# Fitting an antibody to an acidic helix and its neighboring strands

A surface that sets carboxylates beside hydrophobic side chains and exposed backbone poses a mixed chemical problem. A binder has to cover the nonpolar parts while replacing the water it strips from the polar ones. Here that surface belonged to a copper-binding protein from Erythrobacter aureus, and the binder was an antibody Fv.

Target sequence: MTNARRFSPIFVATVTPASIATGTAKNGNDYAKMQGATVQQDGKADKTMTVMAFGDQHAEVADHLIEGQPVDLAVQYDGGSLKVIGLPRAKAA

Starting antibody: VH: EVQLVQSGAEVKKPGSSVKVSCKASGGDTSLKTISWVRQAPGQGLEWMGGYKRVNDTRNYAQKFQGRVTITADESTSTAYMELSSLRSEDTAVYYCARRPLLYYDPGKYNGGQLAYWGQGTLVTVSS VL: DIQMTQSPSSLSASVGDRVTITCRASQSVDSQLNWYQQKPGKAPKLLIYDASNLQSGVPSRFSGSGSGTDFTLTISSLQPEDFATYYCQQSYSVIRTFGQGTKLEIK

The predicted pose of the binder on its target:
């Protein structure tokens, strides 16, 4: 078992942030909070959700987060919002 | 797979500075993060500091604050660690190390672990 | 900086033994605790990440457990090639820290 604390599946979504708030947590880790993000997933209706990137995940994806610009992210549900796990693997050509 | 290749061993006098390079090649060569870790002879690992490309941020362990500078050159995929005001106690092997890329991969969860290490650079400080 | 304390500092054990090494953090690091093996003259090798996840290519006799402040690395049946020094390392804080190491000698 690779991580005993993970209960929700990880999936790829196209995320379009409406606004991005950034900050630094008490432990020194940076984060980005994407409020009102449009979340698109194949075969599902679009959703508006909060999407959060913390620490190393934030450091991995931060260059790709631009208000109004879609980005593909690997995400997981976290209590009514999504947390960023990382970048998706490149699609097969 | 990414490989981290460091510059060669150096012999330095007390009071001088040393700058060690770490070049990423062979895989994803982006320098989104990098860490520097040292190990004095017969001693344990000491995390010195890290670089994050996001906001060009550097974080240093308290012991090294003020003496260490970490830089990165994305055009050459090379990170550098410079340690100034060298003392004999700075004699050590210096490693660069990096977390894996945080891609979705079924059955794996990636975080802040240091999965890739350079070969190490011996810096000897003696008069 | 978060202090990481390993115990024991060293131990000797026989091939086939079950070996347990512990790591204690000065404050909670949630599950963000990693374990490394280092053999003389070599760079450290990642064994366990995020407290309990086995790194690819690491033998299944290695396992990790714990959360918060107390963590354990276990080798279920010690092999001759497991002679090494083992380090824990927290990645919860942006300022990472290693434990002082545990030297494992094979009798």
């Amino acid at each position: 078992m690779t991580n005993a604390r993970r209960f929700s599946p990880i999936f790829v979504a196209t995320v379009t942030p409406a606004s991005i708030a950034t900050g630094t947590a008490k432990n020194g880790n940076d984060y980005a909070k994407m409020q009102g993000a449009t979340v698109q997933q194949d075969g599902k209706a679009d959703k508006t959700m909060t999407v959060m990137a913390f620490g190393d995940q934030h450091a991995e994806v931060a260059d790709h987060l631009i208000e109004g610009q879609p980005v593909d992210l690997a995400v997981q549900y976290d209590g009514g919002s999504l947390k960023v796990i990382g970048l998706p693997r490149a699609k097969a050509a | 797979e990414v490989q981290l290749v460091q510059s060669g061993a150096e012999v330095k006098k007390p009071g001088s500075s040393v700058k060690v390079s770490c070049k990423a090649s062979g895989g994803d060569t982006s320098l989104k993060t990098i860490s520097w870790v040292r190990q004095a002879p017969g001693q344990g690992l000491e995390w010195m500091g890290g670089y994050k490309r996001v906001n060009d941020t550097r974080n240093y362990a308290q012991k090294f604050q003020g003496r260490v500078t970490i830089t990165a050159d994305e055009s050459t995929s090379t990170a550098y660690m410079e340690l100034s005001s060298l003392r004999s106690e700075d004699t050590a092997v210096y490693y660069c190390a990096r977390r894996p890329l945080l891609y979705y991969d079924p059955g794996k969860y990636n975080g802040g672990q240091l999965a890739y290490w350079g070969q190490g650079t011996l810096v000897t400080v003696s008069s | 900086d978060i202090q990481m304390t390993q115990s024991p500092s060293s131990l000797s054990a026989s091939v086939g033994d079950r070996v347990t090494i512990t790591c204690r953090a000065s404050q909670s690091v949630d599950s963000q605790l990693n374990w490394y093996q280092q053999k003389p003259g070599k760079a450290p090798k990642l064994l366990i990440y995020d407290a309990s996840n086995l790194q690819s290519g690491v033998p299944s006799r290695f396992s990790g457990s714990g959360s918060g402040t107390d963590f354990t690395l276990t080798i279920s049946s010690l092999q001759p090639e497991d002679f090494a020094t083992y380090y824990c390392q927290q990645s919860y804080s942006v300022i990472r820290t290693f434990g002082q190491g545990t030297k494992l000698e094979i009798k």

All structures were computed, and every statement about binding is a prediction drawn from a modeled interface, not a measurement. Heavy- and light-chain residues carry the prefixes H: and L:, target residues have none, and numbering is sequential along each chain.

In the starting model, H:Lys32, H:Arg53, H:Arg99 and L:Arg96 paired with the helix acids Asp56, Glu60 and Asp63. CDR-H3 also reached Ile10 and the strand around Leu87, while CDR-L3 and CDR-H2 met the stretch from Asn27 to Asp30. Each mutant was compared with the working design, the best one up to that point.

## Around Asp56 and Asp30

The first mutant had valine in place of H:Gly111, a CDR-H3 residue that only grazed Asp56 and Gln57. It came out ahead in the prediction and became the working design. Valine made no closer contact, but the antibody shifted: H:Tyr104 settled against Ile85 and H:Asn110 hydrogen-bonded to Glu60, while the salt bridges from H:Lys32 to Glu60 and H:Arg99 to Asp56 opened. Valine allows fewer backbone conformations than glycine, so it probably acted by shaping the loop.

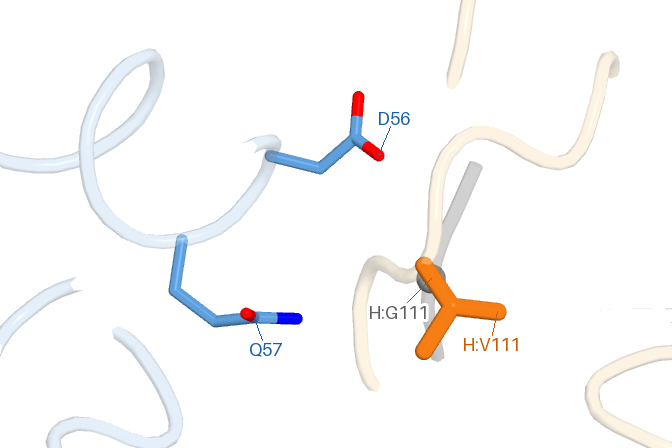
Valine (orange) in place of H:Gly111 (gray), with target residues Asp56 and Gln57 in blue. These views use one predicted model apiece and draw its polar contacts as dashes; the description keeps to bonds found in a majority of the models.

Next came lysine in place of H:Thr57, in CDR-H2, which had no lasting contact with the target. The prediction hardly moved, and threonine stayed. Lysine formed a salt bridge with Asp30 and H:Asn55 hydrogen-bonded to the same acid, but CDR-H3 gave up contacts with Leu87, Ile85 and Glu60. Since H:Lys52 already paired with Asp30, another positive charge may have had little to add.

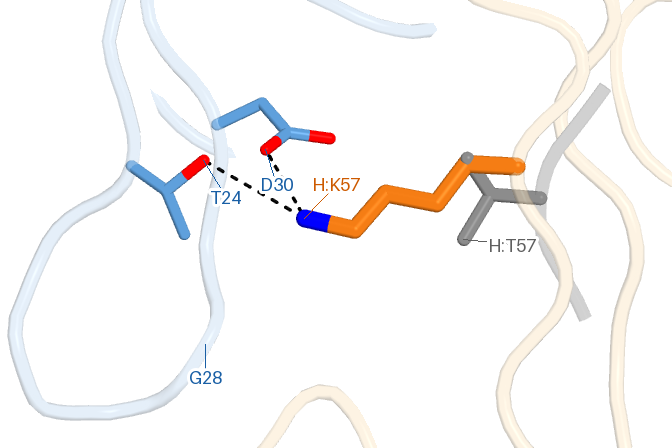
Lysine in place of H:Thr57, with target residues Thr24, Gly28 and Asp30.

## The CDR-H3 stem and the light chain

One mutant combined proline in place of H:Leu102, asparagine in place of L:Ser93 and tryptophan in place of L:Arg96. The leucine had brushed Glu60 and Leu87, the serine had brushed Asn27, and the arginine had formed a salt bridge with Asp56. By the model, this mutant was far less likely to bind. It had no reliable placement on the target, so new contacts could not be read. Proline removes a backbone NH and tryptophan cannot replace arginine's charge, but the loss could not be assigned to any single mutation.

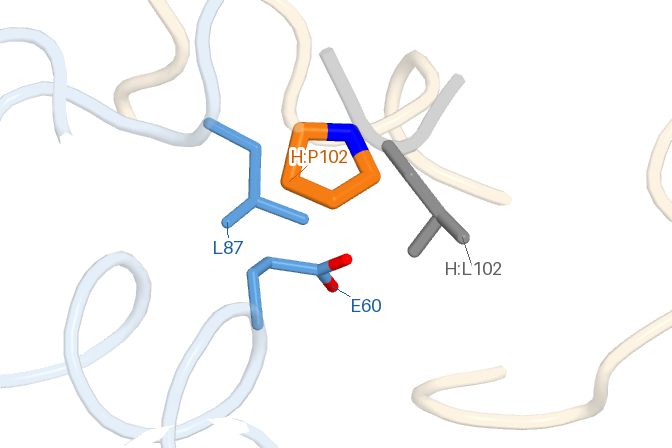
Proline in place of H:Leu102, with target residues Glu60 and Leu87.

Proline in place of H:Leu101 was paired with tryptophan in place of L:Tyr49. The leucine had lightly touched Glu60, and the framework tyrosine had no regular target partner. The pair was predicted to stabilize the complex and was carried forward. Neither new residue kept up a contact with the target, so contacts did not explain the gain. A stiffer CDR-H3 or better packing within the antibody were both possible.

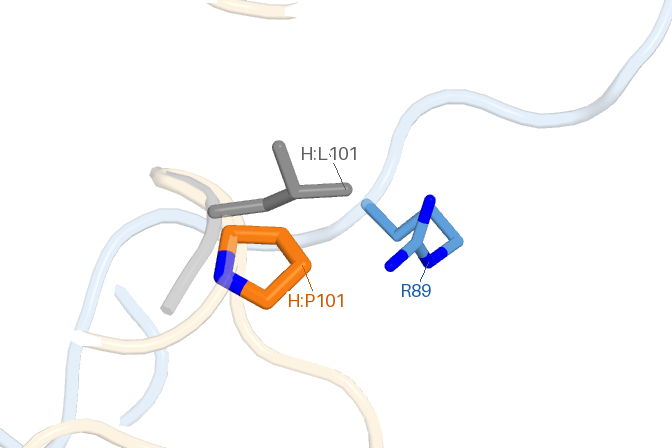
Proline in place of H:Leu101, with target residue Arg89.

In CDR-L3, glycine was tried in place of L:Tyr92, whose backbone hydrogen-bonded to Asn29. The mutant fell far behind in the prediction, and no trustworthy bound arrangement emerged. Glycine can in principle make the same backbone bond, which suggested that the tyrosine helped hold the loop in the shape that bond required.

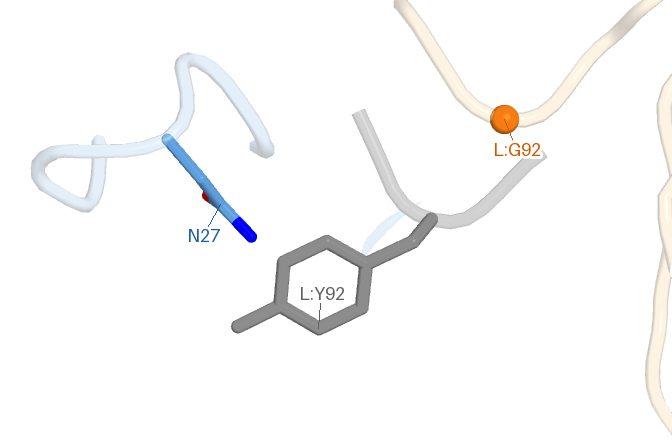
Glycine in place of L:Tyr92, with target residue Asn27.

## Contacts near Gln57 and Asn29

Another mutant carried tyrosine in place of H:Asn110, which had lain against Glu60, hydrogen-bonded to it, and bonded to Gln57 through its backbone. The mutation was predicted to destabilize the complex. Tyrosine kept the Gln57 bond but rested on Asp56 instead of Glu60, and H:Tyr104 left Ile85. New hydrogen bonds from H:Gly112 to Asp56 and L:Ser31 to Arg6 did not compensate. A small amide apparently suited this polar helix face better than a bulky ring.

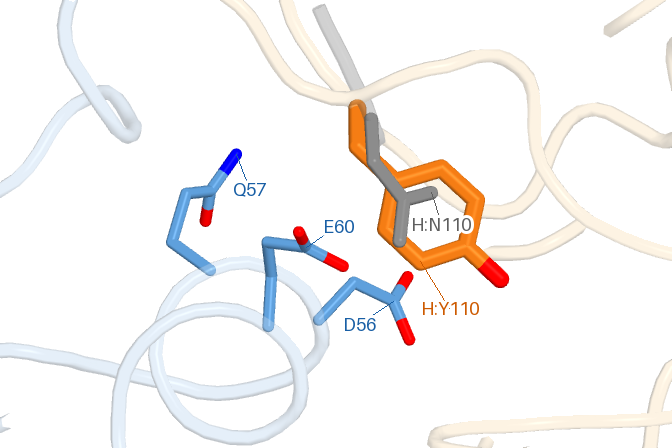
Tyrosine in place of H:Asn110, with target residues Asp56, Gln57 and Glu60.

Glycine in place of H:Val111, which skimmed Asp56 and Gln57, restored the starting residue. The model rated this mutant less likely to bind, so valine remained. Glycine touched the helix just as faintly. The salt bridges from H:Lys32 to Glu60 and H:Arg99 to Asp56 returned, and H:Tyr104 lost Ile85. This supported a role for valine in loop shape and showed that extra salt bridges need not improve a prediction.

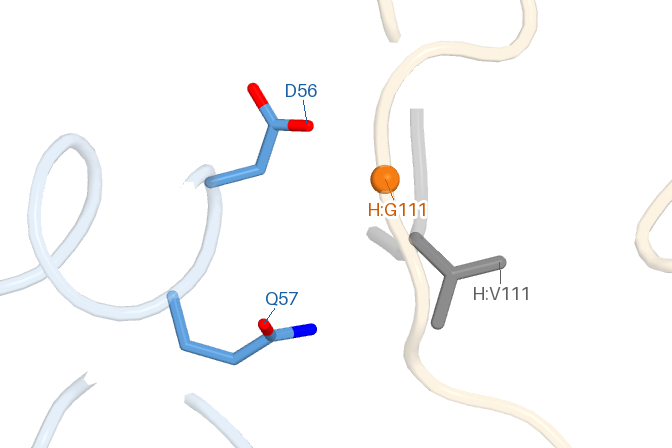
Glycine in place of H:Val111, with target residues Asp56 and Gln57.

Alanine was then put in place of L:Ser93, which had marginal contact with Asn27 and Asn29. The mutant was more likely to bind, by the model, and became the working design. Alanine's contacts were equally marginal, while H:Lys52 gained packing against Ala59 and H:Arg99 lost its salt bridge to Glu60. These changes offered no clear explanation, though shedding a hydroxyl with no target partner may have lowered the cost of displacing water.

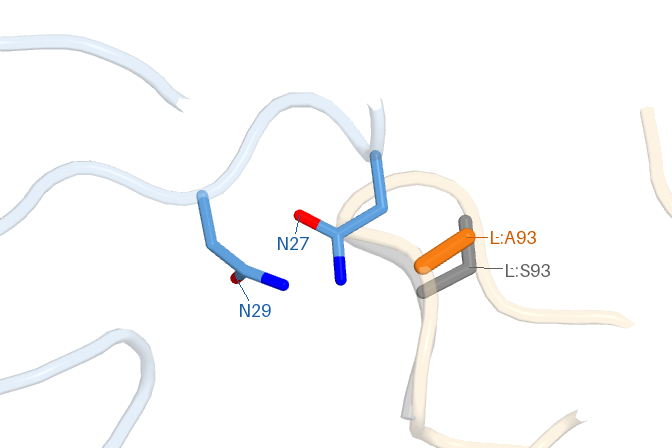
Alanine in place of L:Ser93, with target residues Asn27 and Asn29.

## The Ile10 patch and the rim of the site

The next mutant had isoleucine in place of H:Pro101, methionine in place of H:Asn110 and methionine in place of L:Ser31. The proline had grazed Glu60, the asparagine had hydrogen-bonded to Gln57 and Glu60, and the serine had just reached Arg6. Together, the mutations were predicted to destabilize the complex severely. Neither new heavy-chain residue held a target contact, and L:Met31 only brushed Arg5. The antibody shifted, breaking salt bridges to Asp30 and Arg89 and lifting H:Tyr109 off Ile10. A reshaped CDR-H3 was a plausible cause, though the mutations' effects could not be separated.

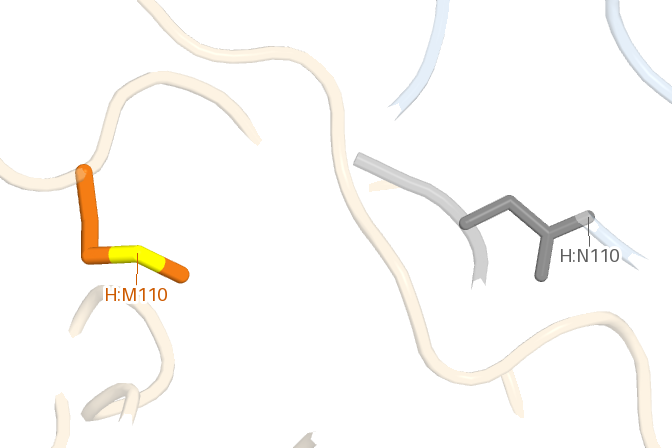
Methionine in place of H:Asn110, with the previous antibody laid onto the new pose and no target residue near enough to draw.

Glycine in place of H:Tyr109 came with valine in place of L:Ala93. The tyrosine had covered Ile10 and Ile85, whereas the alanine had skimmed Asn27 and Asn29. This mutant came out far behind in the prediction and could not be positioned with confidence. Removing a ring from the isoleucines would sacrifice hydrophobic burial, but a branched residue in CDR-L3 might also have contributed.

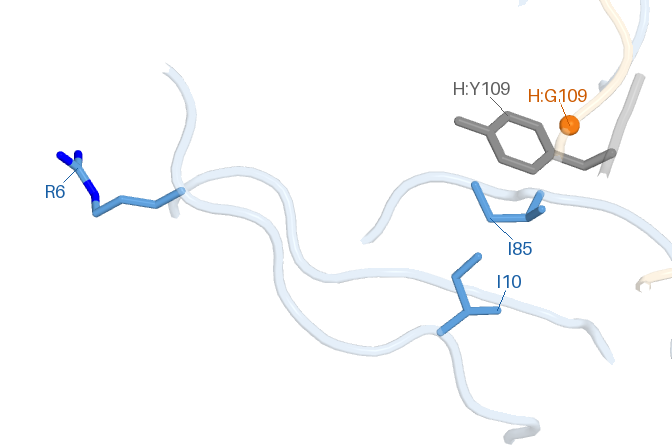
Glycine in place of H:Tyr109, with target residues Arg6, Ile10 and Ile85.

Lysine in place of H:Thr57, still without a steady partner, was tried on the updated working design. The mutant was about as likely to bind as before, by the model, and was not kept. The lysine salt bridge and the H:Asn55 hydrogen bond to Asp30 reappeared, now without losses elsewhere. The ion pair probably repaid little more than the cost of desolvating it.

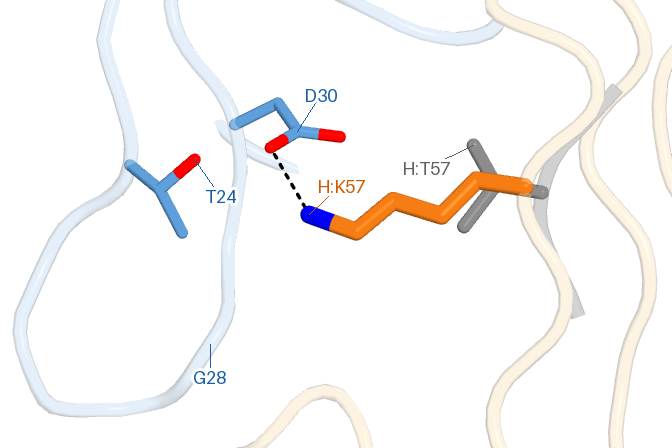
Lysine in place of H:Thr57, shown with Thr24, Gly28 and Asp30 of the target.

## CDR-H3 along the Leu87 strand

Arginine in place of H:Tyr104, threonine in place of H:Asp105 and phenylalanine in place of H:Asn110 were introduced together. The tyrosine had packed against Ile10, Ala74 and Ile85 and paired its backbone with Leu87. The aspartate had formed a salt bridge with Arg89, and the asparagine had bonded to Gln57 and Glu60. The model made this mutant much less likely to bind. In a shifted pose, arginine retained only Ile10, threonine scarcely reached Ile10, and phenylalanine grazed Asp56 and Gln57. Placing charge on a nonpolar patch while removing matched polar groups probably accounted for the combined loss.

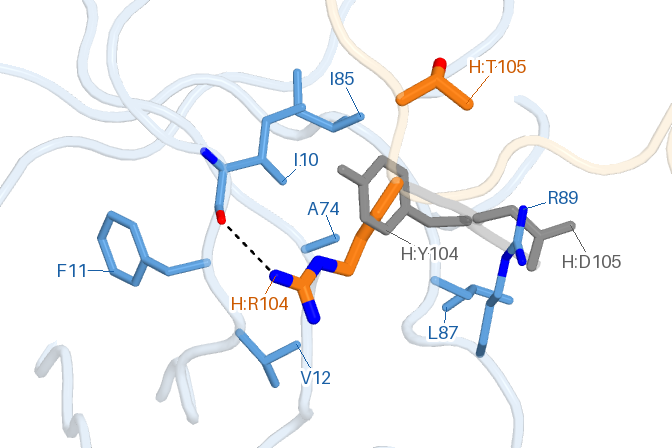
Arginine in place of H:Tyr104 and threonine in place of H:Asp105, with target residues including Ile10, Ala74, Ile85, Leu87 and Arg89.

Leucine in place of H:Tyr103, glutamate in place of H:Pro106 and proline in place of H:Gly112 formed another set. The tyrosine had rested on Leu87 and Arg89, the proline had no stable contact, and the glycine had brushed Asp56. This set came out ahead in the prediction and entered the working design. H:Leu103 kept Leu87, H:Pro112 packed against Asp56, and H:Glu106 found no steady partner. H:Lys32 regained its Glu60 salt bridge and H:Arg99 gained packing and a hydrogen bond at Asp56, while H:Asn110 let go of Gln57 and Glu60. Redistributing stiffness along the loop may have seated it better, but no mutation was tested alone.

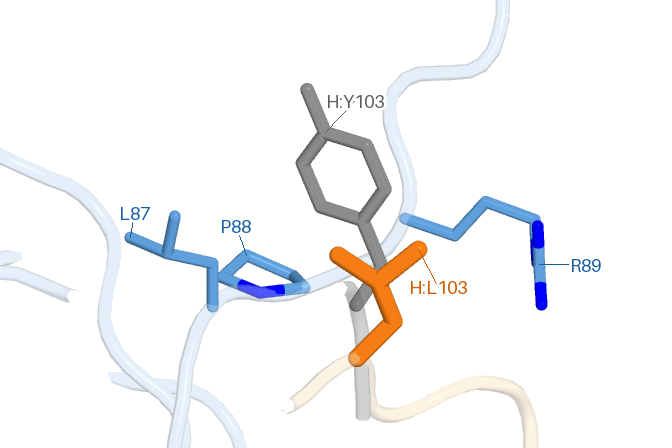
Leucine in place of H:Tyr103, with target residues Leu87, Pro88 and Arg89.

## CDR-H2 and the surface around Val12

A further mutant had glycine in place of H:Arg53, phenylalanine in place of H:Val54 and proline in place of L:Arg96. The arginines had paired with Asp63 and Asp56, respectively, and the valine had sat against His58, Ala59 and Ala62. The combination was predicted to destabilize the complex. Phenylalanine covered the same residues as valine, glycine and proline held no target contact, and L:Val94 lost Asn29. The missing charge pairs were the likeliest cause, although the larger ring was not tested separately.

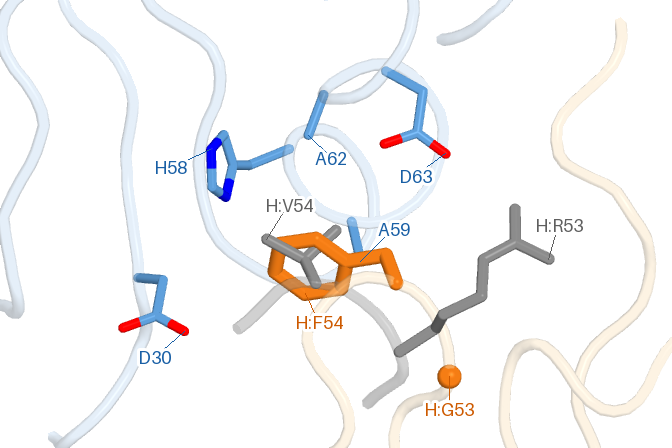
Phenylalanine in place of H:Val54 and glycine in place of H:Arg53, with target residues Asp30, His58, Ala59, Ala62 and Asp63.

Methionine was tried alone in place of H:Tyr104. By then the tyrosine packed against Ile10, Val12 and Ala74, hydrogen-bonded to the Ile10 backbone, and made backbone-to-backbone bonds with Leu87 and Arg89. The prediction put the mutant far behind. Methionine preserved only the Ala74 packing and the Leu87 bond, and other CDR-H3 residues lost packing against Glu60, Ile85 and Leu87. A flexible hydrophobic chain apparently could not replace a flat ring tipped with a hydroxyl.

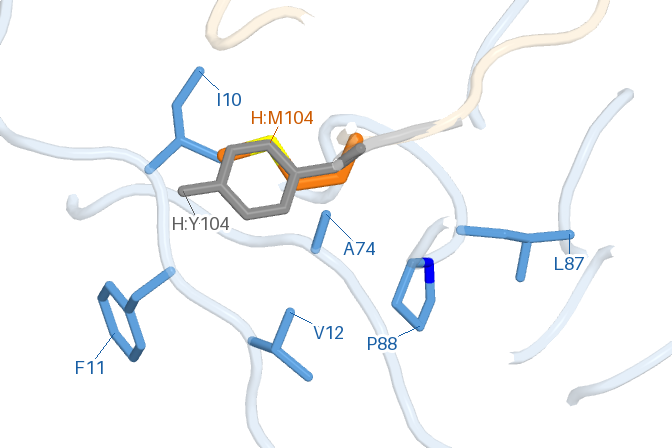
Methionine in place of H:Tyr104, with target residues including Ile10, Val12, Ala74 and Leu87.

Lysine was again put in place of H:Thr57, which now lightly touched Asp30. The mutant came out level in the prediction, leaving the working design unchanged. The Asp30 salt bridge formed once more, again suggesting that this acid needed no additional partner.

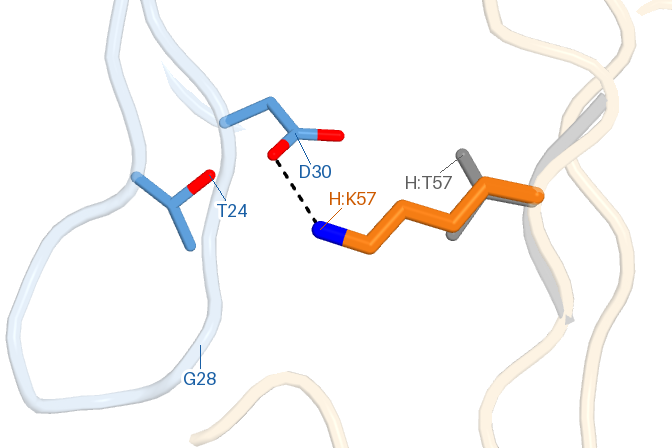
Lysine in place of H:Thr57, alongside the target's Thr24, Gly28 and Asp30.

## The interface as a whole

The best design overall: VH: EVQLVQSGAEVKKPGSSVKVSCKASGGDTSLKTISWVRQAPGQGLEWMGGYKRVNDTRNYAQKFQGRVTITADESTSTAYMELSSLRSEDTAVYYCARRPPLLYDEGKYNVPQLAYWGQGTLVTVSS VL: DIQMTQSPSSLSASVGDRVTITCRASQSVDSQLNWYQQKPGKAPKLLIWDASNLQSGVPSRFSGSGSGTDFTLTISSLQPEDFATYYCQQSYAVIRTFGQGTKLEIK

It differed from the start by H:Pro101, H:Leu103, H:Glu106, H:Val111, H:Pro112, L:Trp49 and L:Ala93. By the model, it was far more likely to bind than the starting antibody, and its interface was predicted with confidence.

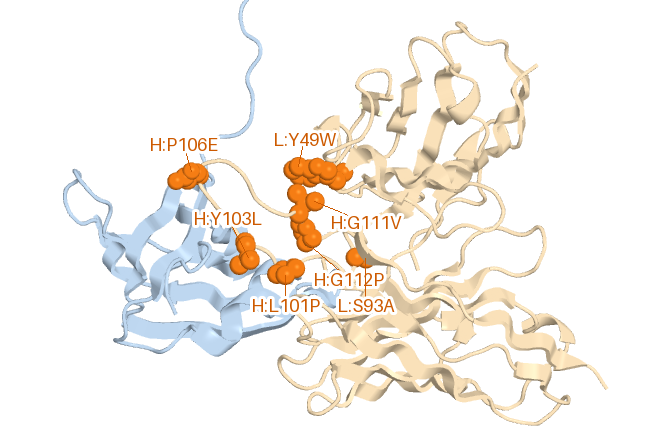
The final complex, with the target pale blue, the antibody pale orange and side chains that differ from the start as orange spheres.

The predictions favored keeping tyrosine at H:104, over Ile10, Val12 and Ala74, and at L:92, beside Asn27. Single mutations at both were very costly. They also favored valine over glycine at H:111 and alanine over serine at L:93, although neither made close contact.

Less direct evidence, from combined mutations and modeled contacts, favored a ring at H:109 over Ile10 and Ile85, backbone pairing with Leu87 at H:102, and an acid at H:105 facing Arg89. It also pointed to positive side chains at H:32, H:53, H:99 and L:96 for the acidic helix, and to a CDR-H3 restrained by prolines at H:101 and H:112.

The predictions disfavored mutants that removed the H:104, H:109 or L:92 rings, stripped arginines from the helix face, or put proline at H:102 or bulky residues at H:110. Extra positive charge at Asp30 earned nothing. Overall, they favored well-shaped loops that matched the helix's acids, paired with exposed backbone and laid aromatic rings on the nonpolar patch.